# Designing a minibinder for an antibiotic biosynthesis monooxygenase

The target is an antibiotic biosynthesis monooxygenase from Hyphomicrobiales.

Target sequence: MRKSTLRCRSGHGYGRCRETERAITEHSVRRSEVSQVTNIAFIRARSGRSEELGRRLLDLVVPSRQEPGCINYDVHRSDIDADLWCVYENWRSADDLAAHFDLPHMRAFVADVPELVDGDLDLRRFLMMSEPAPWRL

Starting binder: QDLDASELIQILLNAPIRFLRRQRRRSRRGGHDDHDDHDDRDARRQLVQLMMAIIMAIVRAYREARRSQ

This is the structural model for those sequences.
Amino acid sequence: MRKSTLRCRSGHGYGRCRETERAITEHSVRRSEVSQVTNIAFIRARSGRSEELGRRLLDLVVPSRQEPGCINYDVHRSDIDADLWCVYENWRSADDLAAHFDLPHMRAFVADVPELVDGDLDLRRFLMMSEPAPWRL
Amino acid sequence: QDLDASELIQILLNAPIRFLRRQRRRSRRGGHDDHDDHDDRDARRQLVQLMMAIIMAIVRAYREARRSQ
């Protein structure tokens, strides 16, 4: 019969219980400290290959959006330079972005990059500093 | 400076691409072999797939090591 336990909750109920819960919460936050990441890919088509590059990039949209870590996956074509493409992506974690590159749809695309792309895949990492916009139709 | 797995991919990803680009430039004057382009393309594609498999194995090992700490 722990009378001290009952008195701990008599309107001042914190003390040692809160410190223990804080320690557990801080430990859990450190283990699950995974922040959302933004990846922006700039991809330049080889001469004469822009339409095929575009088809291959668009083929990535559905399977990428079905990945559990994918927040968005949006393919863009420059309206000034028809050979320049951009993919704007947000991922729940850096690990989820890394897993994306190991999936069959991405492996197949990367295997074709030397035939489709002029130069490197230009991948740039960001952190979203604003609240994300609501979805629009 | 502690890299996450996706940063490691950014560093490693273009190595097979750059390697294959250099090989194509060396064979640019191989006009004798122009009709074997589809076999050369398939071989290059397979080499990129192999190099990517190695890169992703390294990345998976790196992720495992970080989780074990």

All structures and binding outcomes here are computed predictions, not laboratory measurements.

## Contacts from the two helices

The variant with binder changes E7S and R44A shows a predicted loss of affinity. In helix 1, Ser7 hydrogen-bonds to the target's Arg125, which Glu7 only grazed. In helix 2, Ala44 gives up a salt bridge to the target's Glu115, a loss that may outweigh the new bond. The starting binder stays.

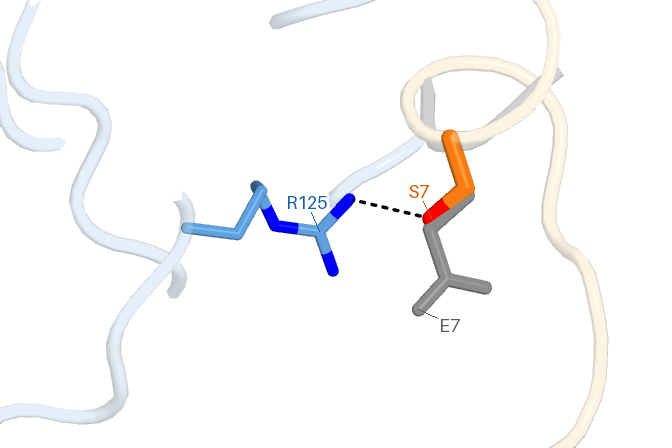
E7S beside the target's Arg125, with the old side chain gray, the new one orange and target residues blue. The close-ups each come from a single predicted structure, whose polar contacts are dashed; only those that persist from model to model count as bonds in the text.

Introducing Q10F and M52F raises the predicted affinity. Gln10 touched the target's Leu123 and hydrogen-bonded to its backbone, whereas Phe10 lies against Asn39, Leu97, Phe101, Leu123, Arg124 and Arg125. Met52 met only the target's Val110, while Phe52 also reaches Phe101 and Arg107. The rings probably bury more nonpolar surface, though their contributions cannot be separated. Both changes are carried forward.

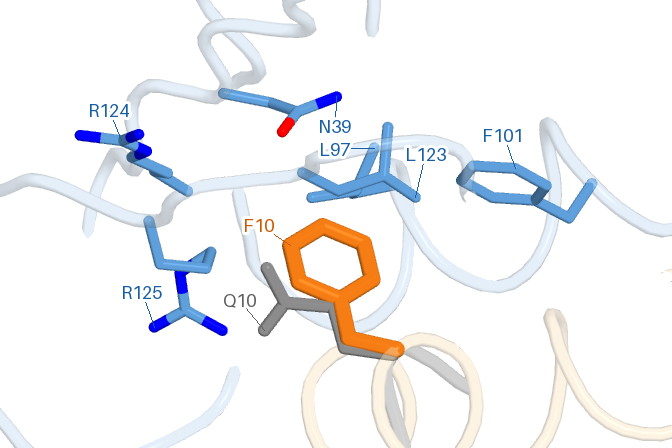
Q10F among the target's Asn39, Leu97, Phe101, Leu123, Arg124 and Arg125.

After Q49D and A53P, the predicted affinity is far lower. Asp49 trades glutamine's contact with the target's Ala111 for a salt bridge to Arg107. Position 53 had no steady contact, and proline only brushes Arg107. Lacking a backbone amide hydrogen, proline may distort helix 2. Neither change is kept.

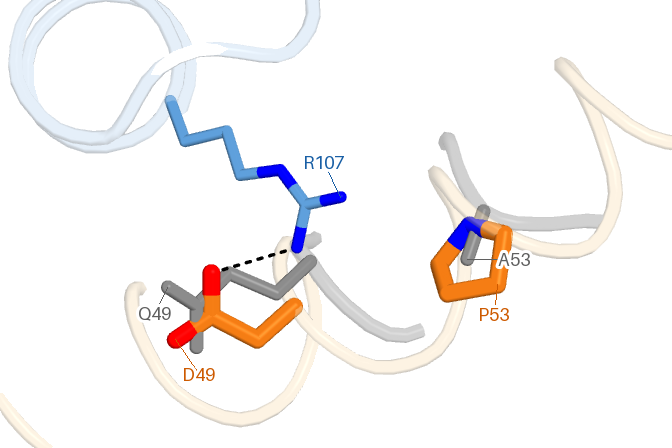
Q49D and A53P near the target's Arg107, with the old binder laid onto the new pose.

## The acidic patch and neighboring nonpolar surface

For the D42E and R45E variant, the interface is predicted to bind worse. Position 42 makes no lasting target contact in either form. Arg45 rested against the target's Ala111 and Asp112 and formed a salt bridge with the latter, whereas Glu45 brings like charges together. Repulsion is the likely cost, and the variant is dropped.

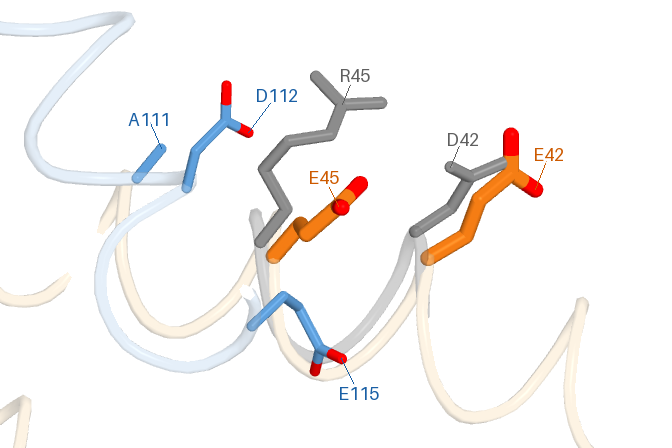
R45E and D42E with the target's Ala111, Asp112 and Glu115.

With L13E and A53R, the binder is predicted to be far looser than the best design so far. Leu13 nestled against the target's Val110 and Leu121, while Ala53 had no steady partner. The variant cannot be placed reliably, so its contacts are unknown. Burying glutamate against nonpolar surface is plausibly costly, although Arg53 may contribute. Both changes are discarded.

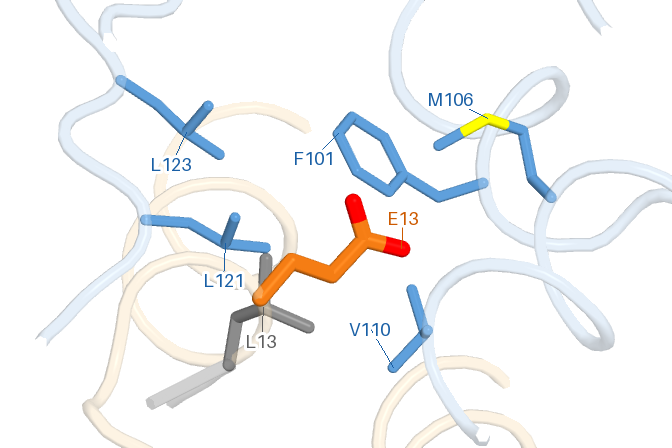
L13E laid onto the earlier design's pose, near the target's Phe101, Met106, Val110, Leu121 and Leu123.

Relative to the best design so far, R24Q with R45E seems to disfavor complex formation in the prediction. Arg24, although near the target's Arg46, formed a salt bridge with Glu115 and a hydrogen bond to the backbone of Pro114. Gln24 keeps neither, and Glu45 again faces the target's Asp112. This acidic patch appears to prefer positive partners, and both arginines stay.

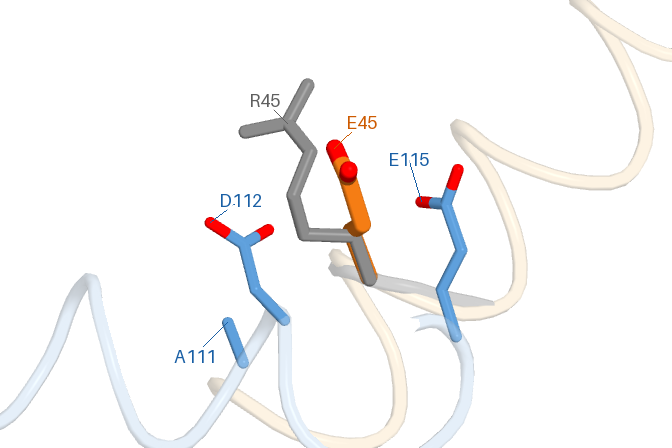
R45E with the target's Ala111, Asp112 and Glu115.

## The edges of the interface

The D4S and L20I variant has about the same predicted affinity. Asp4, in the binder's opening loop, touched the target's Glu33 and Ala94 and formed a salt bridge with Arg125. Ser4 offers Arg125 a hydrogen bond instead, and Ile20 touches the target's Pro114 just as leucine did. Each may be an adequate substitute, but with no gain neither is adopted.

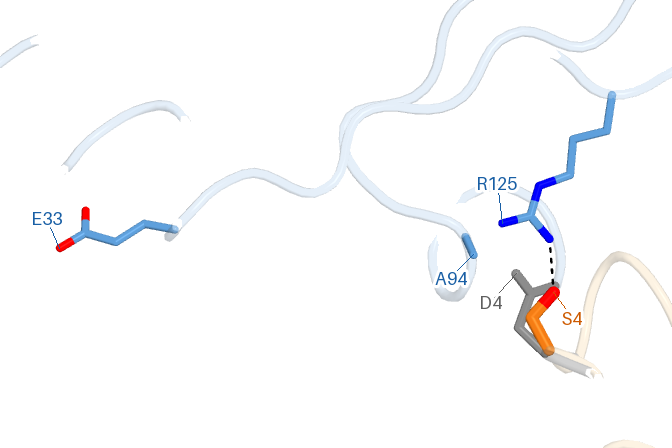
D4S near the target's Glu33, Ala94 and Arg125.

Introducing R41E and R63K leaves the predicted affinity about level. Glu41 still lies against the target's Glu115, as Arg41 did, despite the like charge. Lys63 only skims the target's Asp95, with which Arg63 formed a salt bridge. These charges seem to matter little, perhaps because water screens them. The best design so far stands.

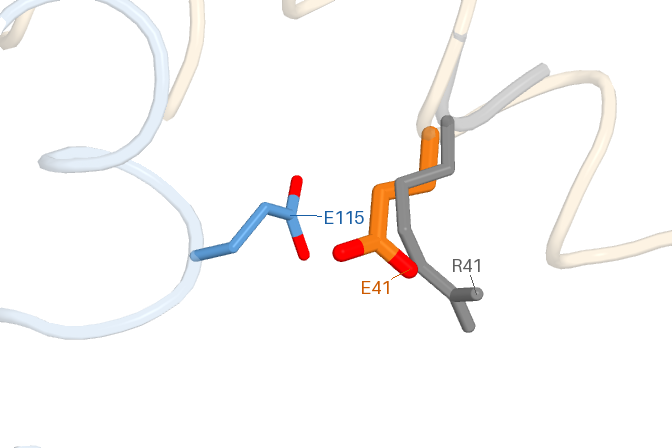
R41E beside the target's Glu115.

After A5R and E7K, the predicted affinity is much lower. Ala5 grazed the target's Asp95 and Ala98, and Arg5 forms a salt bridge with Asp95. Lys7, like Glu7, hardly meets the target's Arg125. These contacts do not explain the drop, though added positive charge near Arg125 could be unfavorable. The pair is rejected.

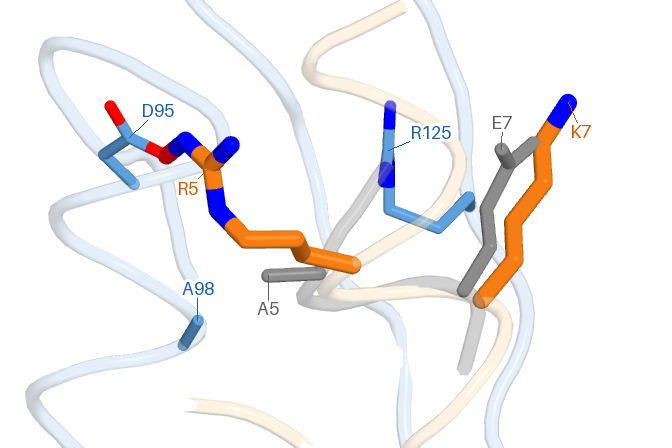
A5R and E7K with the target's Asp95, Ala98 and Arg125.

For the R63E and R67A variant, the interface is predicted to bind no differently. Glu63 replaces a salt bridge to the target's Asp95 with a like-charge encounter, and Ala67 loses arginine's faint contact with the same residue. This again suggests that the end of helix 2 contributes little. Neither change is carried forward.

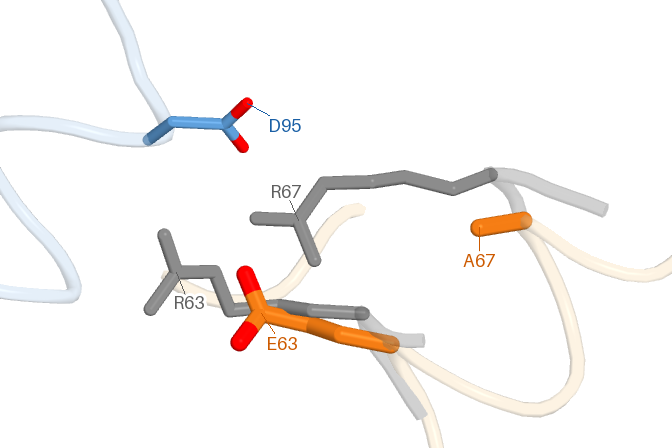
R63E and R67A near the target's Asp95.

## Along helix 1

With S6A and I17T, the binder is expected to be far looser than the best design so far. Ser6 touched the target's Leu97 and Ala98 and hydrogen-bonded to Arg125. Ala6 touches Ala94 and Leu97 but has no hydroxyl to make that bond. Thr17 exchanges isoleucine's nonpolar contacts with the target's Val113 and Leu121 for a hydrogen bond to Asp120, and the binder's Asn14 loses its hold on Asp120 and Leu121. Either change could be responsible, and both are dropped.

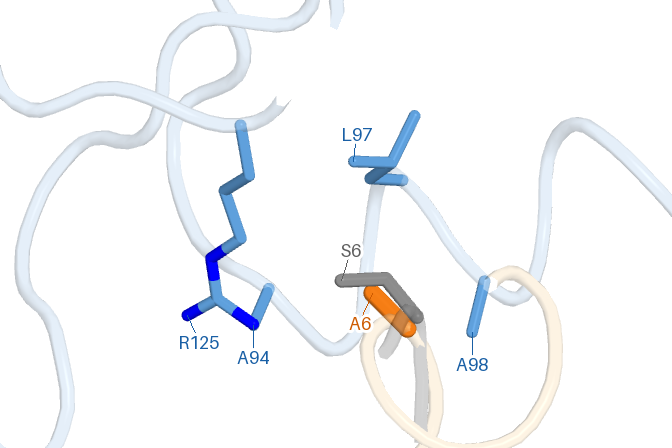
S6A among the target's Ala94, Leu97, Ala98 and Arg125.

Relative to the best design so far, N14Q with P16M is predicted to favor complex formation. Gln14 keeps asparagine's contact with the target's Asp120 but loses the hydrogen bond to the backbone of Leu121. Met16 brushes the target's Val110, where proline had no steady contact, and the binder's Arg21 gains a salt bridge to Asp120. Removing a proline may steady helix 1, although neither change is tested alone. This becomes the best design so far.

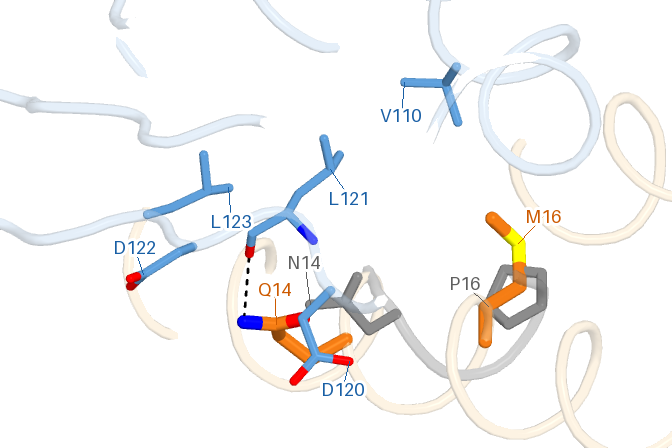
N14Q and P16M with the target's Val110, Asp120, Leu121, Asp122 and Leu123.

The I9A and D36S variant comes out about even in predicted affinity. Ile9 lay against the target's Ala98 and Phe101, and the shorter alanine holds neither. Position 36, in a binder loop, has no lasting target contact either way. Ile9 thus seems dispensable, but the variant offers no gain and is set aside.

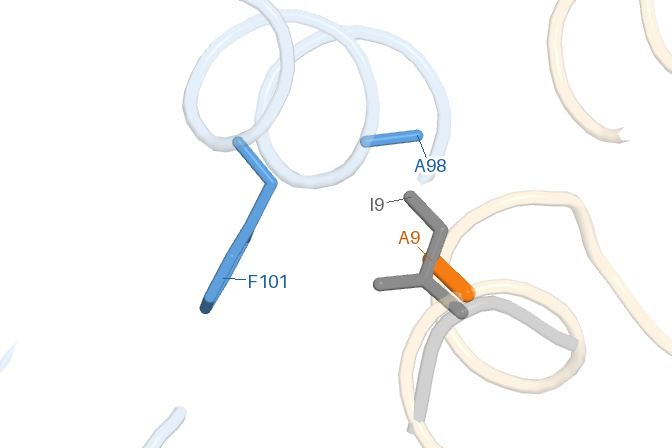
I9A near the target's Ala98 and Phe101.

Introducing I9A and S27A keeps the predicted affinity roughly unchanged. Ala9 again loses the target's Ala98 and Phe101, while position 27 in helix 1 makes no steady contact as serine or alanine. A similar result with a different companion change suggests that position 9 tolerates a small side chain. The best design so far remains.

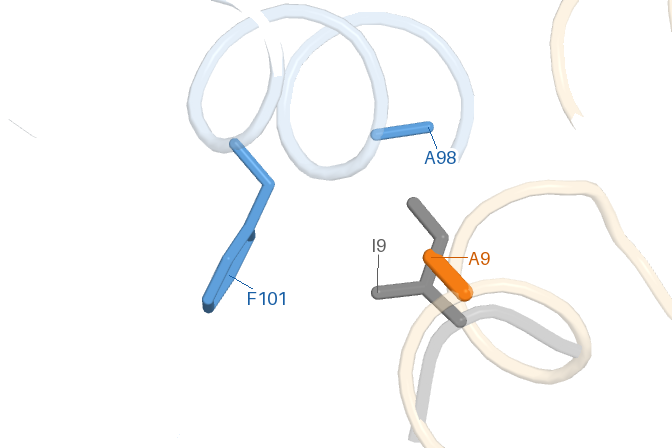
I9A beside the target's Ala98 and Phe101.

## Around the target's Phe101, Arg107 and Ala111

After I9A and Q49D, the predicted affinity is lower. Ala9 only grazes the target's Phe101, and Asp49 loses Ala111 without finding another partner. The binder's Phe10 also shifts from Asn39, Phe101 and Arg125 toward Leu121. Because I9A was tolerated earlier, Q49D is the likelier cause, perhaps because aspartate is shorter than glutamine and less suited to a helix. The variant is not kept.

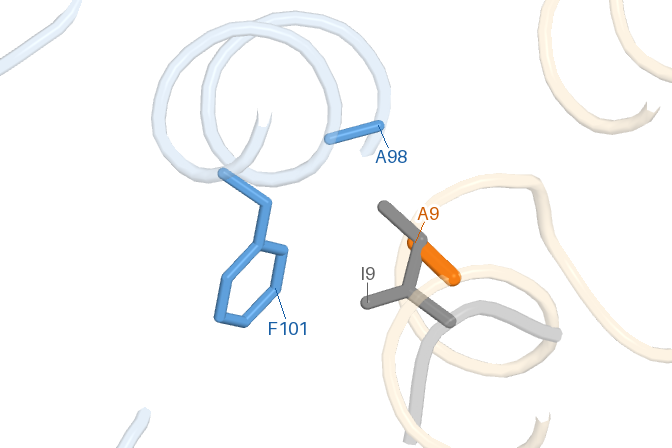
I9A with the target's Ala98 and Phe101.

For the Q49D and A53P variant, now built on the design containing Gln14 and Met16, the interface is predicted to bind worse. As before, Asp49 leaves the target's Ala111 for a salt bridge with Arg107, and Pro53 just brushes Arg107. The binder's Leu13 loses contact with Leu121, and its Arg21 loses the salt bridge to Asp120. The new ion pair apparently cannot offset these losses and the probable helix strain, and both changes are rejected.

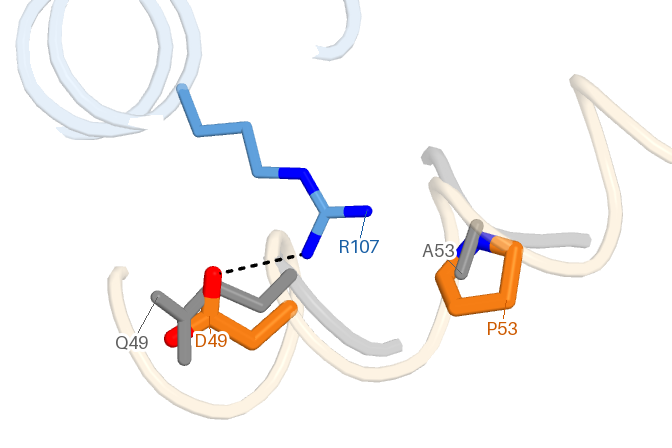
Q49D and A53P by the target's Arg107, with the old binder laid onto the new pose.

## What the target wants from a binder

The best design overall carries Q10F, M52F, N14Q and P16M. It is predicted to bind far better than the starting binder, and its interface is modelled with confidence.

Final binder: QDLDASELIFILLQAMIRFLRRQRRRSRRGGHDDHDDHDDRDARRQLVQLMFAIIMAIVRAYREARRSQ

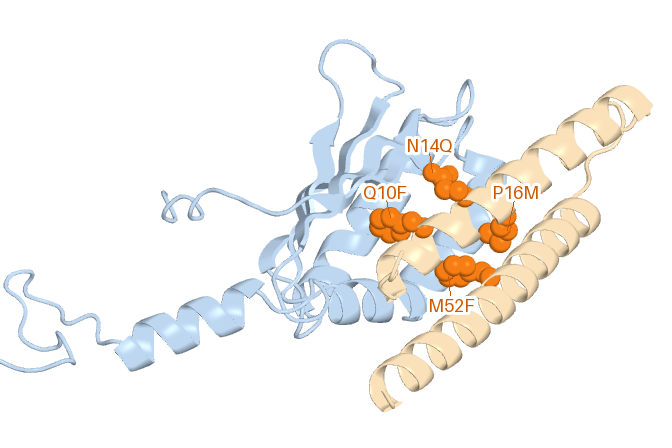
The final complex, with the target pale blue, the binder pale orange and side chains that differ from the start as orange spheres.

The predictions favor a nonpolar center, with aromatic rings at binder positions 10 and 52 against the target's Phe101, and Leu13 and Ile17 against its Leu121. Around this center they favor a hydroxyl at binder position 6 for the target's Arg125, glutamine at 49 against Ala111, and arginines at 24, 44 and 45 facing Glu115 and Asp112. Glutamine at 14 with methionine at 16 is also preferred. Since the changes come in pairs, these individual assignments are inferences.

Binder positions 4, 9, 20, 27, 36, 41, 63 and 67 appear tolerant of the substitutions tried. The predictions argue against proline inside the helices, polar or charged side chains at 13 and 17, acidic ones at 45 and 49, and positive charges placed together at 5 and 7. They also caution against counting on a new salt bridge or hydrogen bond to repay the loss of a close nonpolar fit.